At the very end of the target chain sits a tryptophan, its broad indole ring available to any partner that can lie against it. The target is an HNH nuclease domain-containing protein from Actinomycetes, and the site combines that tail with a nearby stretch rich in leucine, valine and proline.

Target sequence: MNNPRRLNSARRNKLRARVLATYTHCHLCGKPVDKSLAGTVLPGAPEVDEIIPVSRGGNPYAFENCQLAHRACNRLKSNHTTAWARARLAQQPPELGAGRVNETSMW

The starting design, an 82-residue minibinder: GRVPPLRLDDADDRNLRRLGRKVDEADGPVFVVVPISKASRVYEFLENKYNSNPDSDYYVRIWYYVKGGYLYFKVTKYRRPR

Here is the predicted structure of the unmutated complex.
């Protein structure tokens, strides 16, 4: 048996690209995701969130098991449920850094 | 906005130490510009030096946006509650 942590990277990359092309907003907090942050560790960077984790039998290659989230939102969710994370983020939105609306006021 | 940004073409240890000293000594915001490919190292350096470091007297708030292949950071210090 293959190590379950060593997923087929080509299939996962294709799935990730589809998720990023399909969704525009974080499914946890509801705010837009800046796709130009892809590949970074910044709090606003896009991540693929698995609705059913692989460790709980989720299919890591099924598009229907995938949603778009900010890195910070996905890390806040951690091992909590989607419902918990959504409620928590509605109360205290994540700090994602400067939004586009504040770009010119930074300098 | 009269303070020129610290432009880091590389996020090597020397440049990160320069950034750390600039933030340590600053009375106001520090502005940093890096290629987006180097942004993660800069972000992680700041998080590890301040926010994740229980020995630091300060937190930093890190604002950022992407433009033209670069990431523009604004770093502001806040005293950690004791």
């Amino acid at each position: 048996m293959n190590n379950p942590r060593r997923l087929n990277s080509a299939r996962r990359n294709k799935l990730r690209a589809r998720v990023l092309a399909t969704y525009t907003h974080c499914h946890l907090c509801g705010k837009p995701v800046d796709k130009s942050l892809a590949g970074t560790v910044l709090p606003g960077a896009p991540e693929v969130d698995e609705i059913i984790p692989v460790s709980r039998g989720g299919n890591p290659y099924a598009f229907e098991n995938c949603q778009l989230a900010h890195r910070a939102c996905n890390r806040l969710k951690s091992n909590h449920t989607t419902a918990w994370a959504r409620a928590r983020l509605a109360q205290q939105p994540p700090e994602l850094g400067a939004g586009r609306v504040n770009e010119t006021s930074m300098w | 906005g009269r303070v020129p940004p610290l432009r880091l073409d590389d996020a090597d240890d020397r440049n990160l130490r320069r950034l750390g000293r600039k933030v340590d000594e600053a009375d106001g915001p520090v502005f940093v510009v890096v290629p987006i490919s180097k942004a993660s190292r800069v972000y992680e350096f700041l998080e590890n030096k301040y926010n994740s470091n229980p020995d630091s007297d300060y937190y930093v708030r890190i604002w950022y946006y992407v433009k033209g292949g670069y990431l523009y950071f604004k770093v502001t210090k806040y005293r950690r509650p004791r």

The binder's second helix met target V41, L42 and P43, while its strands reached both that patch and the tail, from E95 to W107. Every structure here was generated by a model, and the effects on binding were predicted by scoring those interfaces, with nothing measured. Each variant changed only the binder and was compared with the incumbent, the best design up to that point.

Y43→F + E44→D came first. In the binder's second helix, Y43 lay against target L42 and P43, and E44 against V41. Computed binding went down sharply, and the model could not place the binder with confidence. Losing a hydroxyl and a methylene looks modest, but the shorter aspartate may have fallen short of the valine. Neither change was tested alone.

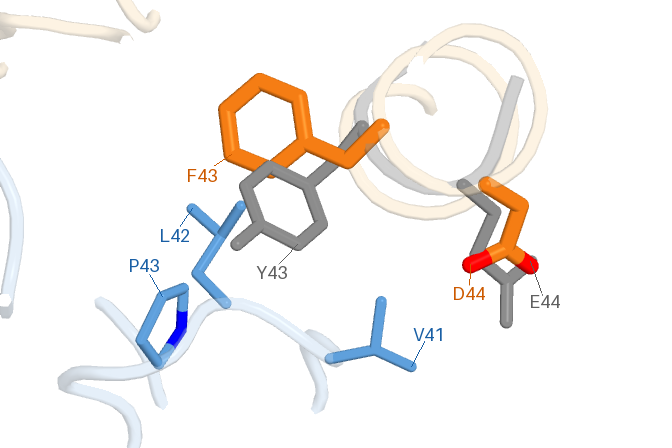
Y43→F + E44→D laid onto the earlier design's pose beside target V41, L42 and P43, with old side chains gray, new ones orange and target residues blue. Throughout, dashed lines are the polar contacts of just the one model drawn; the text goes by what most predictions agree on, which may be fewer bonds.

Y64→K + F73→V replaced two aromatic residues. Y64, on the second strand, touched target L37, L42, P43, L96 and G97 and hydrogen-bonded to the backbone of G44 and L96; F73, on the third, rested on L42. Predicted binding was greatly reduced, with no reliable pose. A charged lysine and a small valine were probably poor substitutes for rings on so greasy a surface.

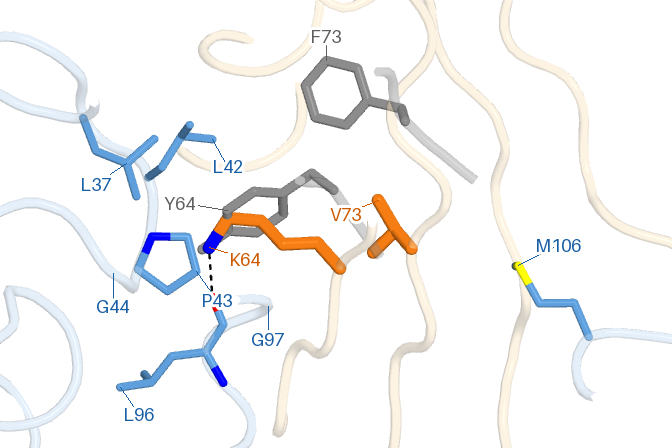
Y64→K + F73→V with target L37, L42, P43, G44, L96 and G97.

In F31→L + S40→N + K74→R, the first-strand phenylalanine had covered target M106 and W107, the helical serine had hydrogen-bonded to the V41 backbone, and the third-strand lysine had leaned on M106. Computed binding went down. N40 added a bond to the target's G39 backbone and R74 kept M106, but L31 reached only W107, which binder V33 no longer touched. Thinner coverage of the tail may have outweighed the added bond.

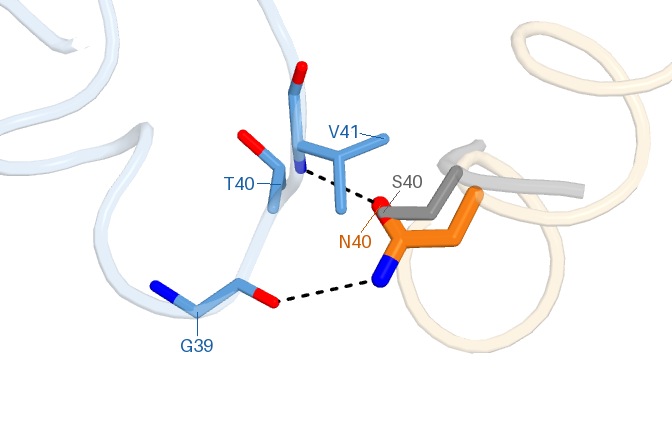
S40→N with target G39, T40 and V41.

K67→E + K74→R altered a second-strand lysine that only grazed target E103, along with the lysine beside M106. Predicted binding was essentially unchanged. E67 made no lasting contact and R74 still lay on M106, suggesting that either long, basic side chain could serve at 74.

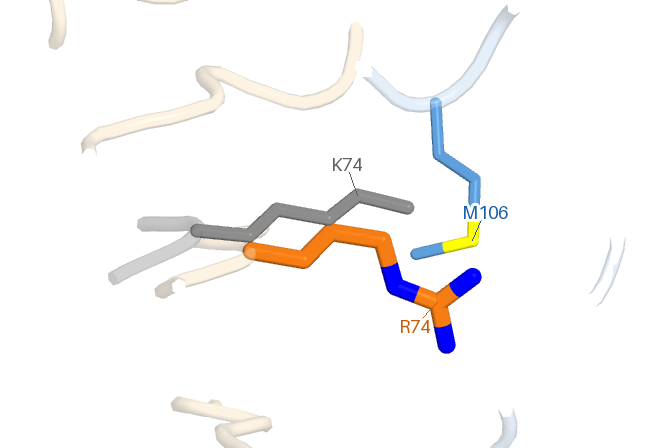
K74→R with target M106.

Next came S40→V + R61→K + Y65→W. Binder S40 bonded to the target's V41 backbone, while on the second strand R61 formed a salt bridge with E95 and Y65 lay along E103, M106 and W107. Computed binding fell steeply, and no dependable complex emerged. Valine has no side-chain hydrogen bond to offer and tryptophan may have crowded the tail, though the three changes could not be separated.

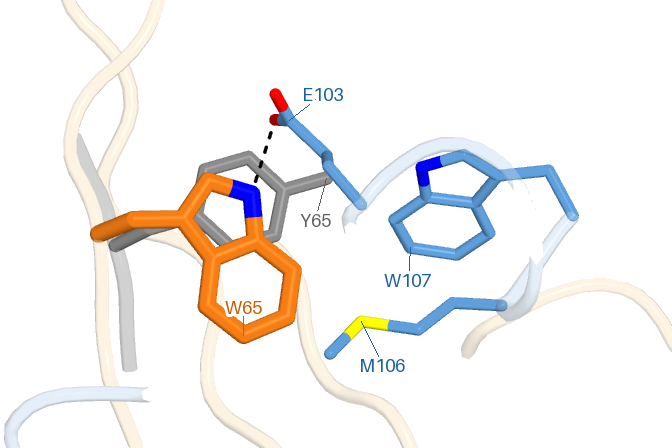
Y65→W with target E103, M106 and W107.

F31→Y + D55→Y paired the ring on target M106 and W107 with a loop residue that had no stable contact. The prediction stayed about level. Y31 touched the same residues as the phenylalanine, and Y55 remained off the interface, so there seemed to be room for a hydroxyl at 31.

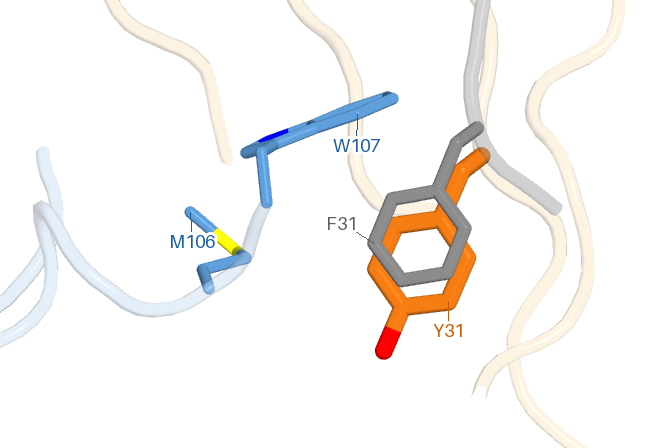
F31→Y with target M106 and W107.

L71→I + F73→Y changed two third-strand residues that both pressed on target L42. Computed binding hardly moved. I71 only brushed target L37 and L42, Y73 only brushed L42 and W107, and binder V66 picked up S36. Apparently this edge of the patch tolerated similar side chains. The starting design was still the incumbent.

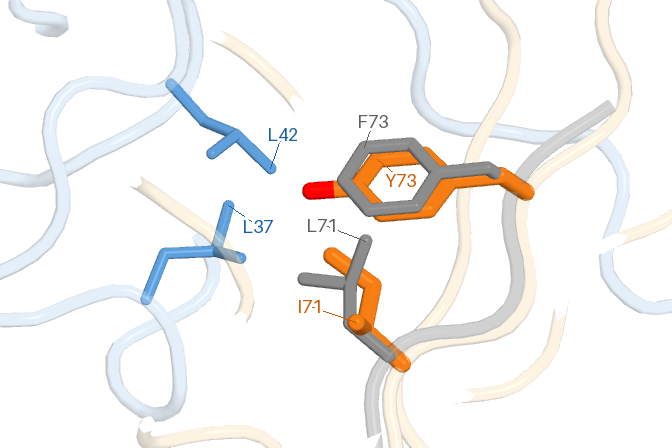
L71→I + F73→Y with target L37 and L42.

W63→E + V66→T made the second strand more polar, where W63 had rested on target G97 and M106, and V66 on L37. Predicted binding was improved, and the variant became the incumbent. T66 kept L37 and hydrogen-bonded to target D34, while binder Y64 gained a backbone-to-backbone bond with A98. E63 and K74 now touched W107, as binder P5 and V33 left it and F31 left M106.

Threonine has nearly the shape of valine plus a hydroxyl, a plausible match for a leucine with an aspartate nearby. E63 was harder to rationalize, since it sat close to the like charge of target E95. The gain belonged to the pair.

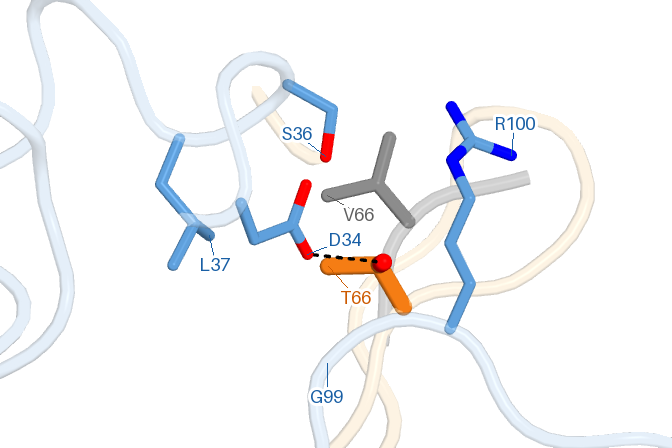
V66→T with target D34, S36, L37, G99 and R100.

On this new background came E44→D + I62→A + Y65→N. Binder E44 touched target V41, second-strand I62 skimmed E95, and Y65 lay against M106 and W107. Computed binding dropped heavily, leaving no trustworthy pose. All three side chains shrank, and losing the ring beside the tail was a likely cost, although D44 had also appeared in an earlier large decline.

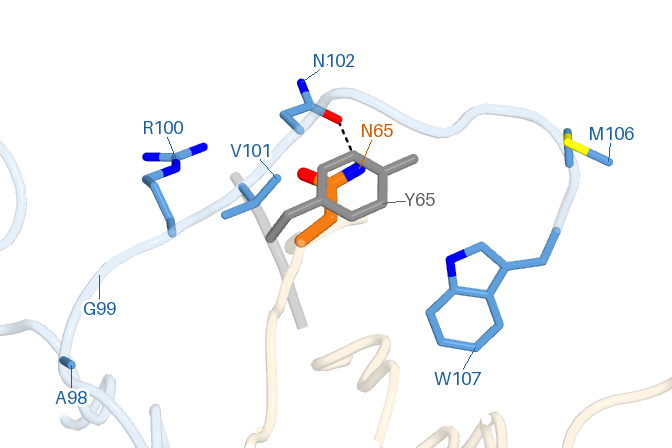
Y65→N with target A98 to N102, M106 and W107.

R2→L + F31→T + Y64→D involved a loop arginine and a phenylalanine that both touched target W107, plus the tyrosine spanning L42, P43, L96 and G97. Predicted binding was much reduced, and the binder's placement became uncertain. Aspartate at 64 would put a charge among nonpolar groups, as lysine had, and threonine at 31 would offer the indole little surface.

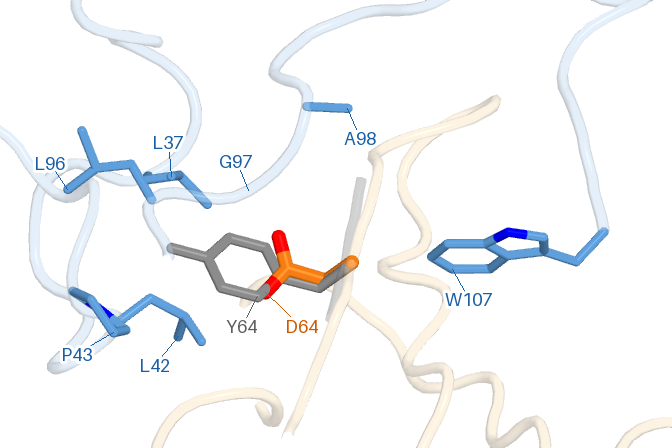
Y64→D laid onto the earlier design's pose, with target L37, L42, P43, L96 to A98 and W107.

Y64→F + K74→N removed the hydroxyl from the tyrosine that bonded to the target's G44 and L96 backbone, and shortened the lysine now lying on W107. Computed binding went down. The pose shifted: F64 touched target L37, L42, G97 and A98 and paired its backbone with G97, but the bonds to G44 and L96 were gone. N74 moved to M106, binder E63 and Y65 lost W107, and R61 came near the like-charged target R100. The hydroxyl may have helped fix the binder's register, though the change at 74 could also have contributed.

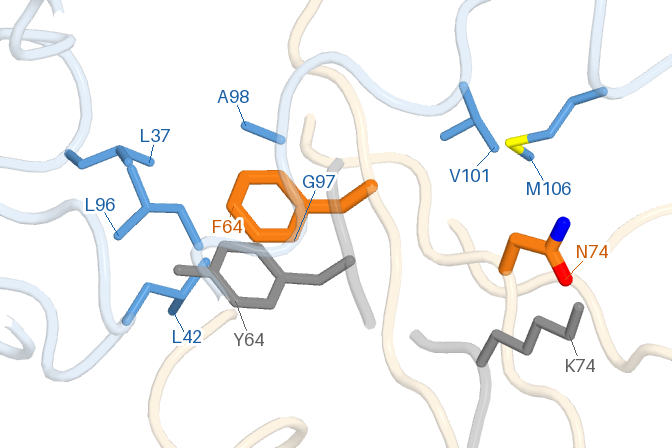
Y64→F + K74→N with target L37, L42, L96 to A98, V101 and M106.

F31→W + S40→E enlarged the ring next to target W107 and the serine bonded to the V41 backbone. A large fall in computed binding followed, without a credible pose. Glutamate cannot ordinarily donate a hydrogen bond as serine and asparagine can, and tryptophan may have been too bulky at 31.

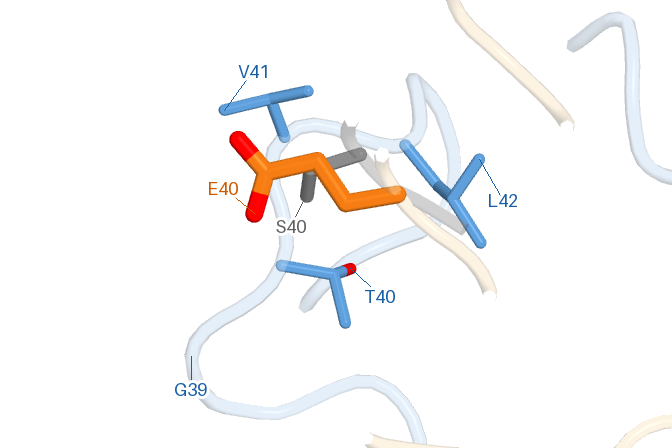
S40→E with target G39, T40, V41 and L42.

In F31→Y + L71→V + P81→A, the old residues touched target W107, target L42 and nothing steadily, in that order. Predicted binding was improved, and this variant took over as incumbent. Y31 and V71 kept the same partners, and A81 stayed clear of the target. The gains appeared elsewhere: binder A39 reached L42, and the backbone of T66 bonded to the backbone of target G99 and V101. Perhaps the smaller valine let the binder settle closer. Y31 had made little difference in an earlier pairing, but no single change could be credited.

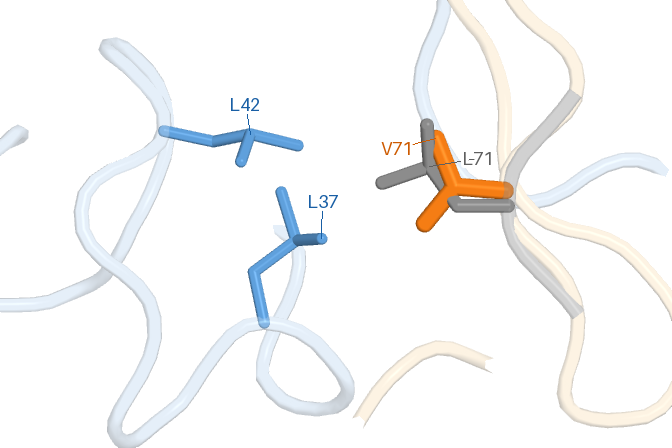
L71→V with target L37 and L42.

T66→V + K67→E revisited the second strand. By now T66 bonded to target D34 and S36 as well as the G99 and V101 backbone, while K67 lay on V101 and bonded to S105 and the E103 backbone. Computed binding went far down. V66 kept only L37, and E67 traded the lysine's contacts for a salt bridge with target R100. Both residues had been acceptable on the starting background, so the likely cost was the hydrogen-bond network that had formed since.

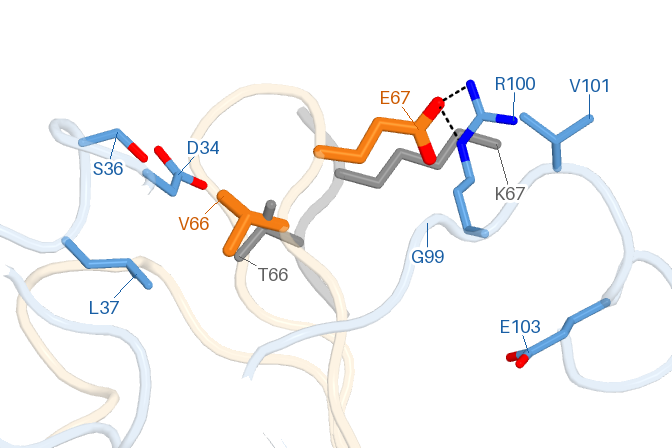
T66→V + K67→E with target D34, S36, L37, G99 to V101 and E103.

Y31→K + I62→N exchanged the ring on target W107 and the isoleucine that lightly touched E95. Predicted binding was reduced. K31 still reached W107 and bonded to the target's M106 backbone, while N62 merely grazed G97. Binder R61 lost its packing against E95, and E63 left both E95 and W107. A flexible lysine may have supported the indole less well than a ring, or the change at 62 may have unsettled its strand.

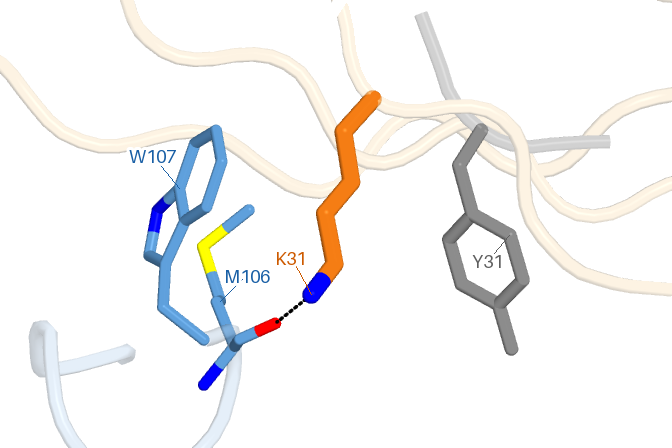
Y31→K with target M106 and W107.

E63→L + Y72→W replaced the glutamate that touched target W107 near E95, and a third-strand tyrosine at the fringe of W107. Computed binding declined. L63 sat on target G97, removing the like-charge pairing, and W72 made firmer contact with W107. However, binder A39 lost L42, R61 lost packing with E95, and Y65 lost packing with S105. Locally attractive changes seem to have disturbed the wider fit.

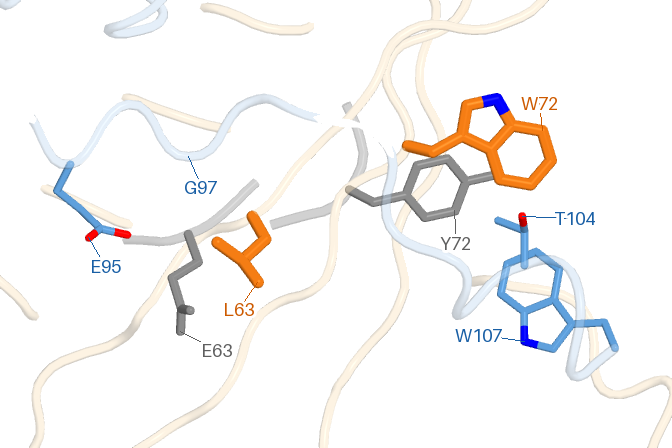
E63→L + Y72→W with target E95, G97, T104 and W107.

Y31→L + I36→H + Y65→L combined changes on two strands and the second helix. Y31 touched target W107, I36 skirted S36 and T40, and Y65 covered V101 and S105 through W107, hydrogen-bonding to S105 and the backbone of M106 and W107. Predicted binding was strongly reduced. In a shifted pose, H36 bonded to the target's S36 backbone and touched T40, but L31 only brushed M106, and L65 kept just V101 and M106. Neither leucine reached W107, and losing that grip probably cost more than the histidine added.

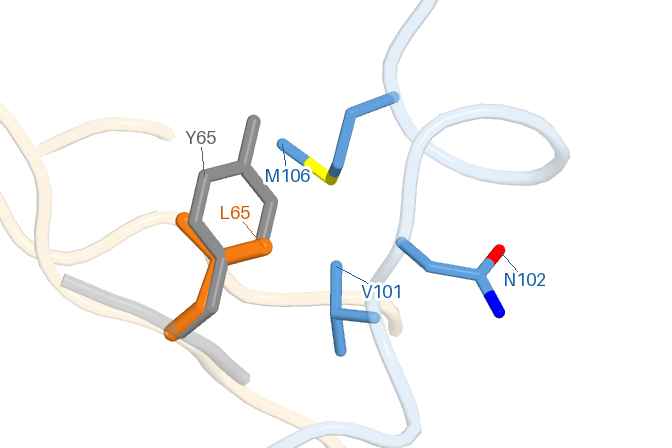
Y65→L with target V101, N102 and M106, the old binder laid onto the new pose.

The best design overall therefore carried W63→E + V66→T and F31→Y + L71→V + P81→A. Its predicted binding was far better than the start's, and its interface was modelled with confidence.

Final sequence: GRVPPLRLDDADDRNLRRLGRKVDEADGPVYVVVPISKASRVYEFLENKYNSNPDSDYYVRIEYYTKGGYVYFKVTKYRRAR

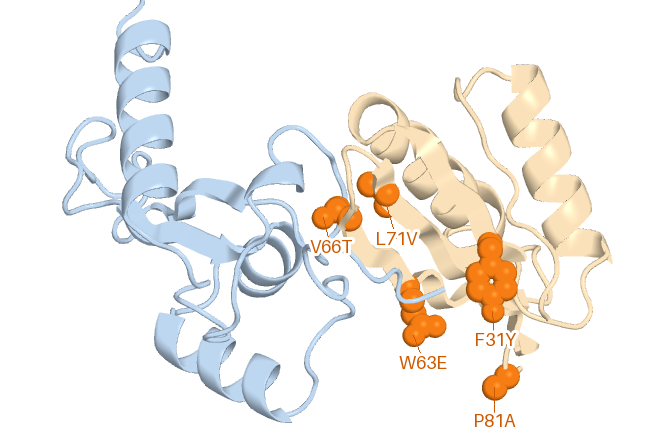
The whole final complex, with the target pale blue, the binder pale orange and side chains that differ from the start as orange spheres.

For this target, the predictions favored a binder whose second strand ran along the tail. Tyrosine at binder position 64 bridged the target's L42 patch and the tail, combining a ring with backbone-directed hydrogen bonds, and tyrosine at 65 held the stretch from V101 to W107. Threonine at 66 suited target D34, S36 and L37, with lysine at 67 useful once it could reach E103 and S105. Target W107 was best served by phenylalanine or tyrosine at 31, supported by R2, E63 and a long, basic side chain at 74. Around target V41 and L42, the favored set was a small hydrogen-bond donor at 40, Y43 and E44, a compact hydrophobic residue at 71 and a ring at 73, while binder R61 answered the charge of target E95.

The predictions argued against charge at 64, replacing the tyrosine at 65, non-aromatic or oversized residues at 31, and valine or glutamate at 40. Because the changes came in groups, each of these preferences remains an inference. Several variants also gained a hydrogen bond or salt bridge while computed binding went down, so a new contact was worth judging by what the rest of the interface gave up.